Design review of a minibinder against a CRISPR-associated protein

The starting design is a helical minibinder of 79 residues that lays its fifth helix along a largely helical face of its target, a CRISPR-associated protein from the PVC group. The target sequence may be one domain of that protein.

Target sequence: MKELHVVTVGISLLTNWGRASNLPLDTVLRRHKQLAEFLKADPRAACSEINSLDARTGLLRRRSKGLAVSLVYSATAGQESRLAARLIGNFLKQRGIEVTEIKLKDIGVPASPQAKPAEAARLAEAGLMRLYDKLEAHIHKMRQLHPDLEISLNATGGYKAETAILYGLGCDLGLPVYYLHETYRVPITLPVCAVPF

Starting design: RSERIRRLLERISDGDSDSIFRLSRSDKIGLLIFLLGGSSDDPDDPSYQFLRDIFSGFSPSELVAFLRFFISRRRRRRQ

Computed backbone of the complex, before any changes:
């Protein structure tokens, strides 16, 4: 293992196929084979996460040697991001890429109708801490197993809280963060920040 | 604008954390962008655009959570 990409996974695969097929998300969730075929037919158009990952690594043009991918998905988002992560993972494994799935729990603001604004903020902060600590622990574990591992953070997909934390983590650890620009559909590597505070 | 944000950051760093809730939405987002390496209001800066787009969709409580988290995280990493 020479190169690891930590990828936050959203639902672009599901929404892209739902739009192309004029089907509601509830129906799309049940059509695993059709989603897999859609991904295989034009991976970059079907999946924003694969689009930026390929732009960075060239994985669609040649066999990747020493490439690994950690797919980060939220359990709080229901079944959609988990299904997307599974389908993306299977696609990458079929191309000889090592894949790990990272399930996130309790990363949003907890649903509590009695929570005051200050309490809601503290609960949300605790969720951000759990998210950050889980990703940081995964990166440290991978560095311990593979001391010369090059790590990049792919913030193209996922929920906004996940991508914000991924950016902050890259900033703190000195790791490159990249994403696919929504409007221009081009990959952008964000500068590695080291902002003193 | 940068001077305003710097003064807000110094006040918060000195333990006036309850004032975070009283910040305007614009000031909350501006401070977050500043904390994460956005040193200018350059609309063409990819980091500025990325961070602005991320934080523009959050509630006031979520913005406060991010501010508390990143300020606390920055202090801990400096020690």

All structures and binding outcomes here are computed predictions, and none comes from an assay.

On the binder's fifth helix, Phe66 and Phe69 share a hydrophobic surface around target Leu128 and Ile165, while several arginines pair with target Glu125, Asp133, Glu136 and Asp172. The fourth helix brings binder Phe50 and Leu51 against target Tyr167. Each round mutates the parent sequence, meaning the best design so far, and mutation names always refer to the binder.

In round 1, p.Phe50Leu, applied to the parent sequence, is predicted to disfavor binding. The phenylalanine rests against target Tyr167, Tyr179 and Leu190. Leucine keeps the latter two but loses Tyr167, and nearby binder Ile54 loses target Lys160 and Ala164. The smaller side chain seems unable to span this partly aromatic patch. The mutation is dropped.

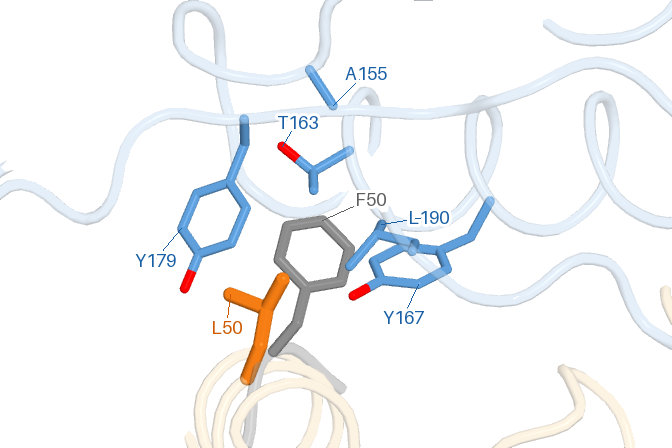
The p.Phe50Leu site, with the old side chain in gray, the new one in orange and target residues, including Tyr167, Tyr179 and Leu190, in blue. Here and below, any dashes link polar atoms that lie close in one sampled model; the discussion ignores those that don't recur across predictions.

In round 2, once p.Arg74Phe and p.Arg77Lys are made, the binder is expected to grip about as tightly as the parent sequence. Both arginines, late in the fifth helix, form salt bridges with target Asp172. Lysine keeps its bridge, both new side chains meet target Phe197, and binder Arg73 turns from target Asp133 to Asp172. That acid stays paired, which may explain the even trade. Neither mutation is kept.

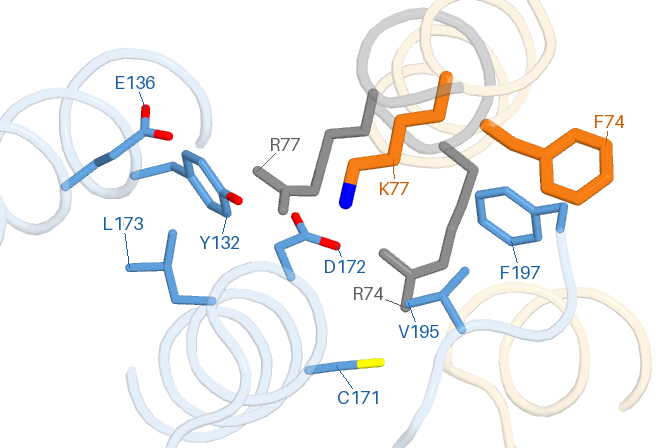
The p.Arg74Phe and p.Arg77Lys sites with target Asp172, Val195 and Phe197.

For round 3's p.Pro46Phe and p.Ser61Tyr, computed binding is essentially unchanged. Pro46, in the binder's fourth helix, only grazes the target, whereas phenylalanine lies against target His181 and Ile188. Early in the fifth helix, tyrosine exchanges the serine's hydrogen bond to the backbone of target Pro117 for packing against Pro117 and Ala120. Binder Ala65 loses target Ala121 and Glu125, possibly offsetting these gains. The parent sequence stands.

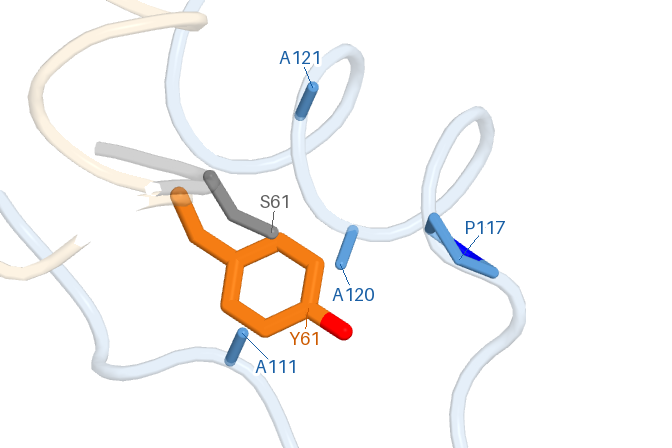
The p.Ser61Tyr site with target Pro117, Ala120 and Ala121.

Round 4 tries p.Ile54Val, and modelled binding holds steady. From the fourth helix, isoleucine reaches target Lys160, Thr163 and Ala164. Valine, one carbon shorter, retains only Ala164, while binder Ser61 picks up target Ala120. The extra reach apparently adds little, though the parent sequence keeps isoleucine.

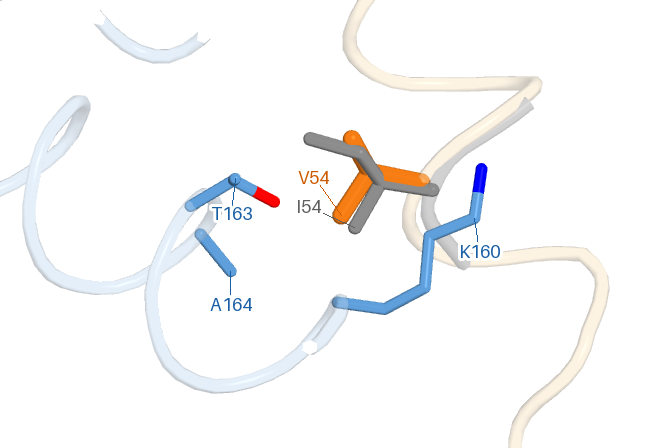
The p.Ile54Val site with target Lys160, Thr163 and Ala164.

In round 5, p.Ser61Ile is predicted to favor binding. The serine's hydrogen bond to the backbone of target Pro117 gives way to packing against target Val109, Pro117, Ala120 and Ala121. These are all nonpolar, so covering them with a branched hydrocarbon is probably worth more than the bond. Farther along the helix, binder Arg73 switches from target Asp133 to Asp172, which loses its salt bridge to binder Arg74 and its backbone hydrogen bond to binder Arg77. This design becomes the parent sequence.

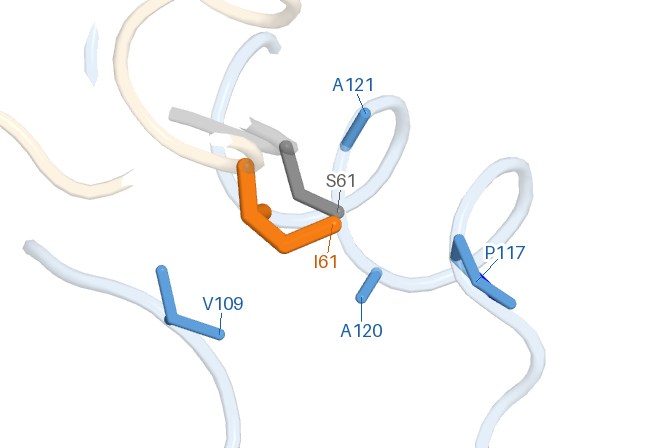
The p.Ser61Ile site with target Val109, Pro117, Ala120 and Ala121.

With p.Glu62Ala made in round 6, the expected grip is about that of the parent sequence. The glutamate, next along the fifth helix, leans on target Val109, whereas alanine has no lasting target contact. Elsewhere, binder Ser17 gains target Ala118. A charged side chain against a valine probably offers little to lose. The mutation is not carried forward.

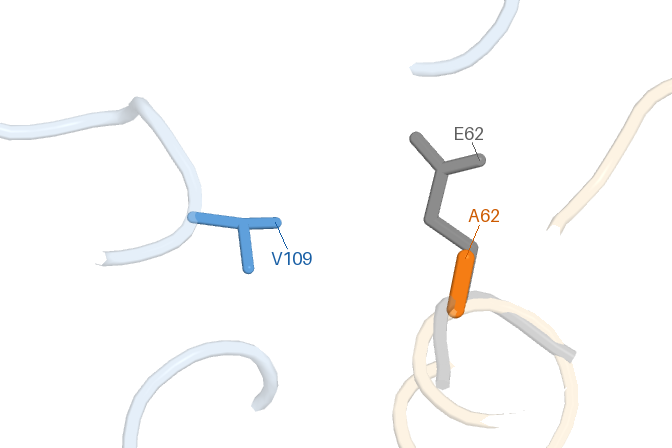
The p.Glu62Ala site with target Val109.

For round 7's p.Ser47Gly and p.Phe66Leu, the computed change in binding is a large decrease. Glycine removes a hydrogen bond to target Tyr167 and may loosen the fourth helix, where binder Phe50 and Ile54 also lose contacts. Binder Phe66 fits against target Leu128, Ala161, Ala164 and Ile165, but leucine reaches only Leu128. Either mutation could account for much of the loss, and both are dropped.

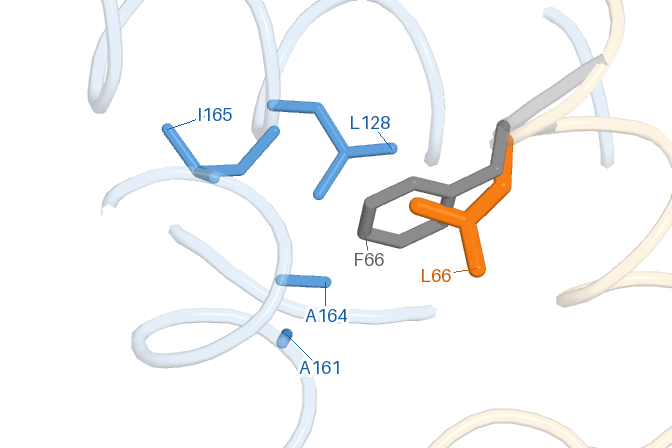
The p.Phe66Leu site with target Leu128, Ala161, Ala164 and Ile165.

Round 8 tries p.Phe66Tyr, and modelled binding drops. Tyrosine keeps all the phenylalanine's partners and adds a hydrogen bond to the backbone of target Ala161, while binder Ile54 loses target Lys160. The contacts alone do not readily explain the decline. Burying a hydroxyl in this nonpolar site may cost more than the new bond repays. Phenylalanine stays.

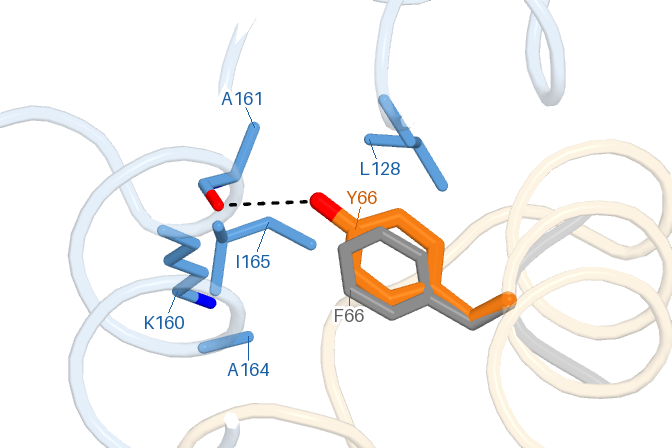
The p.Phe66Tyr site with target Leu128, Lys160, Ala161, Ala164 and Ile165.

In round 9, applying p.Arg73Met is predicted to be neutral for binding. This fifth-helix arginine lies against target Tyr132, hydrogen-bonds to it and pairs with target Asp172. Methionine gives up the polar interactions and rests on target Met129 and Tyr132. Binder Arg74 takes over the salt bridge, and binder Phe34 and Leu35 meet the target's C-terminal loop, perhaps compensating. The parent sequence is unchanged.

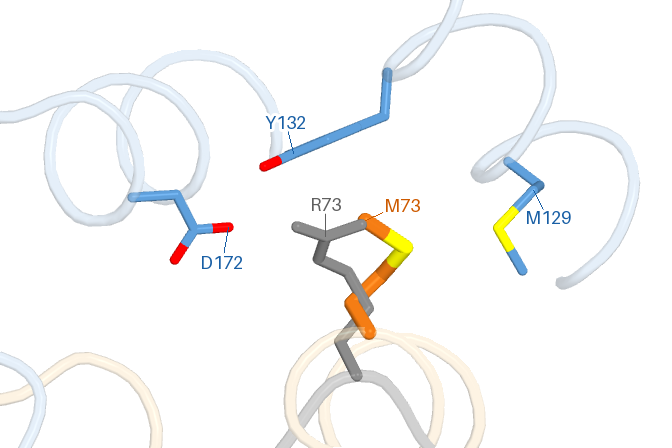
The p.Arg73Met site with target Met129, Tyr132 and Asp172.

For round 10's p.Phe50Tyr and p.Phe69Trp, computed binding shows a large decrease. The new tyrosine hydrogen-bonds to the backbone of target Ala155 but leaves target Tyr167. Tryptophan holds target Met129, Tyr132 and Ile165 but loses Leu128, and binder Ile54 parts from target Ala164. The larger rings may fit poorly where phenylalanine sits well, though their effects cannot be separated. Neither is kept.

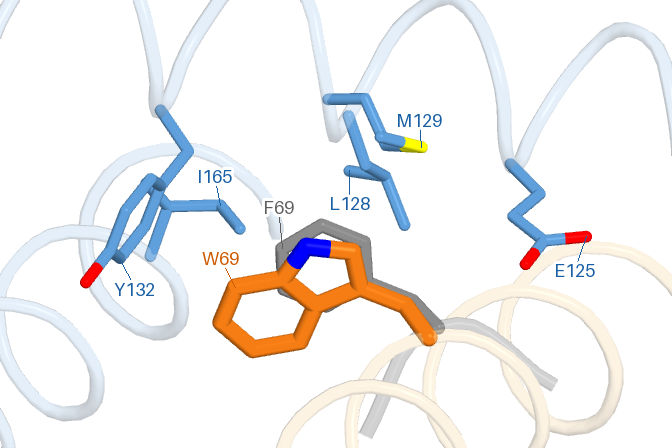
The p.Phe69Trp site with target Leu128, Met129, Tyr132 and Ile165.

In round 11, once p.Ser47Asn and p.Arg73Lys are made, the binder is expected to grip more tightly than the parent sequence. Where serine hydrogen-bonds to target Tyr167, the longer asparagine lies against that ring and bonds to the backbone of target Pro191. Lysine stays against target Tyr132 without the arginine's hydrogen bond or salt bridge. Binder Leu9 and Leu35 gain target Phe197, and binder Phe34 gains target Pro196. Closer engagement of the target's C-terminal loop is a plausible cause, but neither mutation can be credited alone. Both enter the parent sequence.

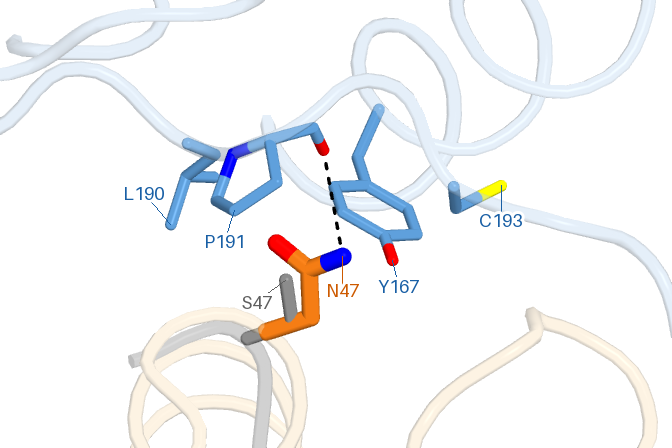
The p.Ser47Asn site with target Tyr167, Leu190, Pro191 and Cys193.

Round 12 tries p.Arg68Asn, and modelled binding falls. Midway along the fifth helix, arginine forms a salt bridge with target Glu125. The short, neutral asparagine still touches the glutamate but cannot pair with its charge, a likely reason for the decline. Binder Leu9, Phe34 and Leu35 also lose contacts with the target's C-terminal loop. Arginine stays.

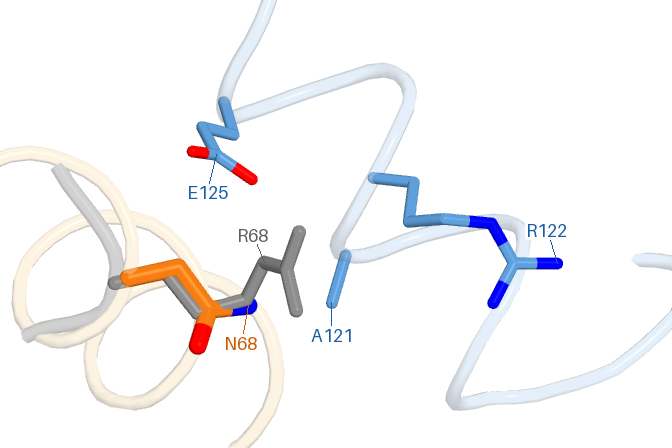
The p.Arg68Asn site with target Ala121, Arg122 and Glu125.

In round 13, p.Phe66Val is predicted to disfavor binding strongly. Valine touches target Leu128 and Ala161 but falls short of Ala164 and Ile165, and the same C-terminal loop contacts disappear. It probably leaves a gap where the ring lies, and its branched shape is also less suited to a helix. The mutation is dropped.

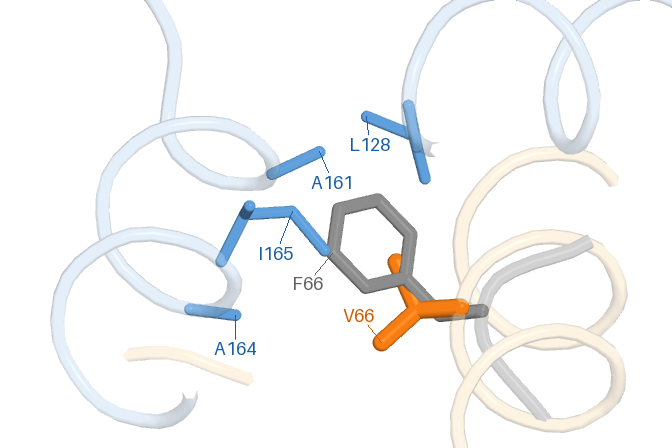
The p.Phe66Val site with target Leu128, Ala161, Ala164 and Ile165.

With p.Asp18Glu made in round 14, the binder is expected to hold about as tightly as before. Neither acid makes a lasting target contact from this position in the second helix, so lengthening the side chain while keeping its charge presumably leaves the interface alone. The parent sequence keeps aspartate.

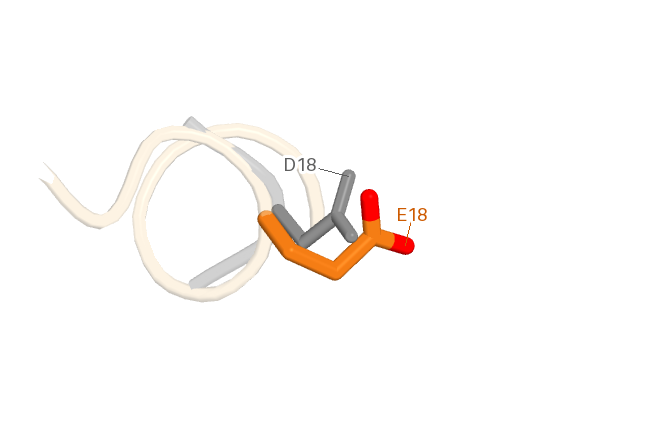
The p.Asp18Glu site, with no target residue close enough to be drawn.

For round 15's p.Ala65Val, the computed change in binding is a decrease. Alanine sits on the fifth helix against target Ala121, Ala124 and Glu125. Valine adds target Val109 and Leu128 but loses Glu125. Among other shifts, binder Phe21 leaves target Ala121, and binder Leu9 and Phe34 lose contacts with the C-terminal loop. Extra bulk where the helices run close may unsettle the binder's seating. Alanine stays.

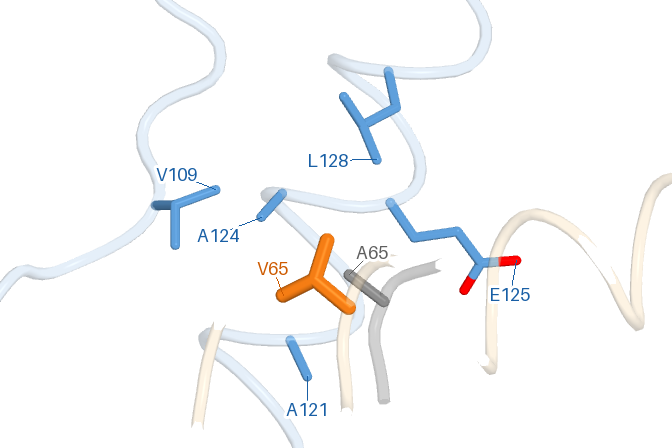
The p.Ala65Val site with target Val109, Ala121, Ala124, Glu125 and Leu128.

Round 16 tries p.Phe58Met with p.Arg68Asn, and modelled binding drops. In the loop before the fifth helix, methionine touches target Lys160 as phenylalanine does. Asparagine again forfeits the salt bridge to target Glu125, and other losses include the hydrogen bond from the backbone of binder Leu36 to target Tyr167. Since p.Arg68Asn is unfavorable alone, it may suffice to explain the result, leaving the methionine's effect unresolved. Both are dropped.

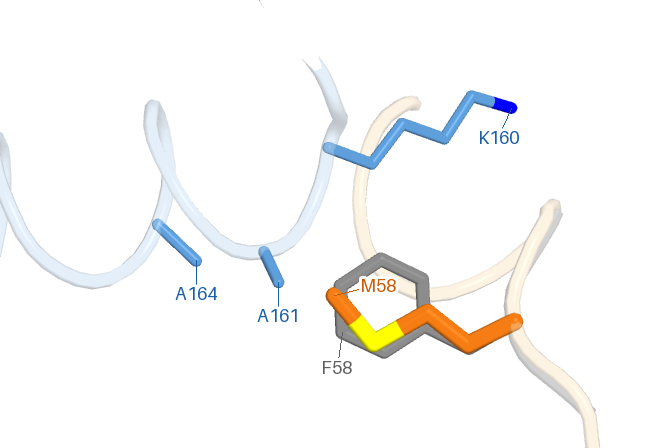
The p.Phe58Met site with target Lys160, Ala161 and Ala164.

In round 17, applying p.Asp45Ser is predicted to leave binding about the same. In the loop before the fourth helix, neither side chain holds on to the target. Binder Asn47 loses its packing against target Tyr167 at no evident cost. The mutation is not kept.

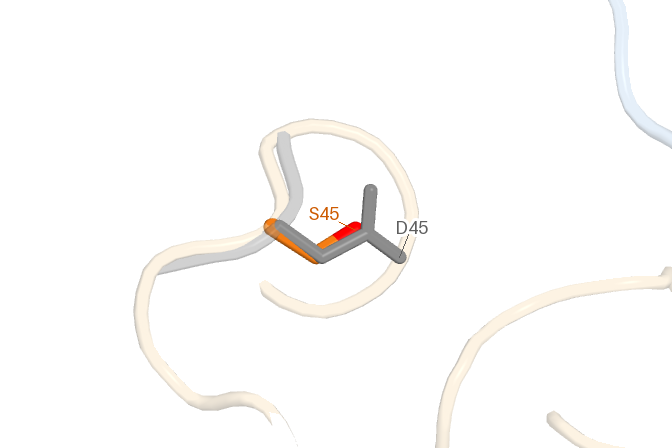
The p.Asp45Ser site, with no target residue near enough to appear.

The best design overall is that of round 11, carrying p.Ser47Asn, p.Ser61Ile and p.Arg73Lys. Its predicted binding is far better than the starting design's, and its interface is modelled with confidence.

Final design: RSERIRRLLERISDGDSDSIFRLSRSDKIGLLIFLLGGSSDDPDDPNYQFLRDIFSGFSPIELVAFLRFFISKRRRRRQ

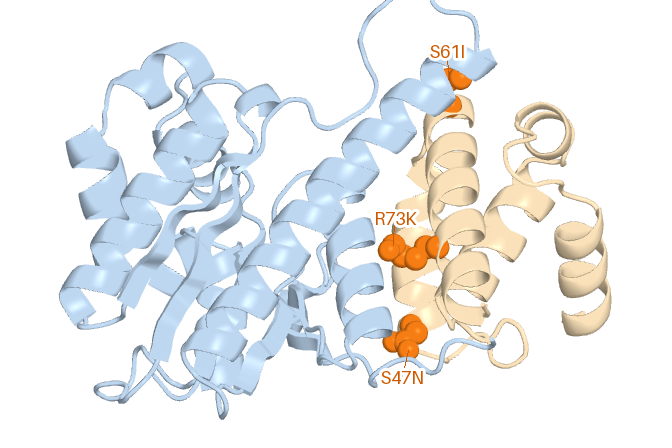
The whole final complex, with the target in pale blue, the binder in pale orange and the side chains that differ from the start as orange spheres.

Against this target, the predictions favor a closely fitted hydrophobic core. Binder position 66, facing target Leu128, Ala161, Ala164 and Ile165, does best with phenylalanine: tyrosine is worse, valine is far worse, and leucine appears only in a pair that fares far worse. Phenylalanine also beats leucine at binder position 50, where it reaches target Tyr167. Binder Phe69 is worth keeping, although the evidence against tryptophan there comes only together with tyrosine at 50.

Around that core, the predictions favor isoleucine at binder position 61 for the nonpolar patch near target Pro117, a small alanine at 65, and arginine at 68 to pair with target Glu125. Binder Asn47 and Lys73 are favored together, in a design that also engages target Pro191, Pro196 and Phe197. Binder positions 18, 45, 54 and 62 tolerate the substitutions tried. The changes to avoid are shrinking the core rings, adding a hydroxyl at 66, adding bulk at 65 and removing the positive charge at 68.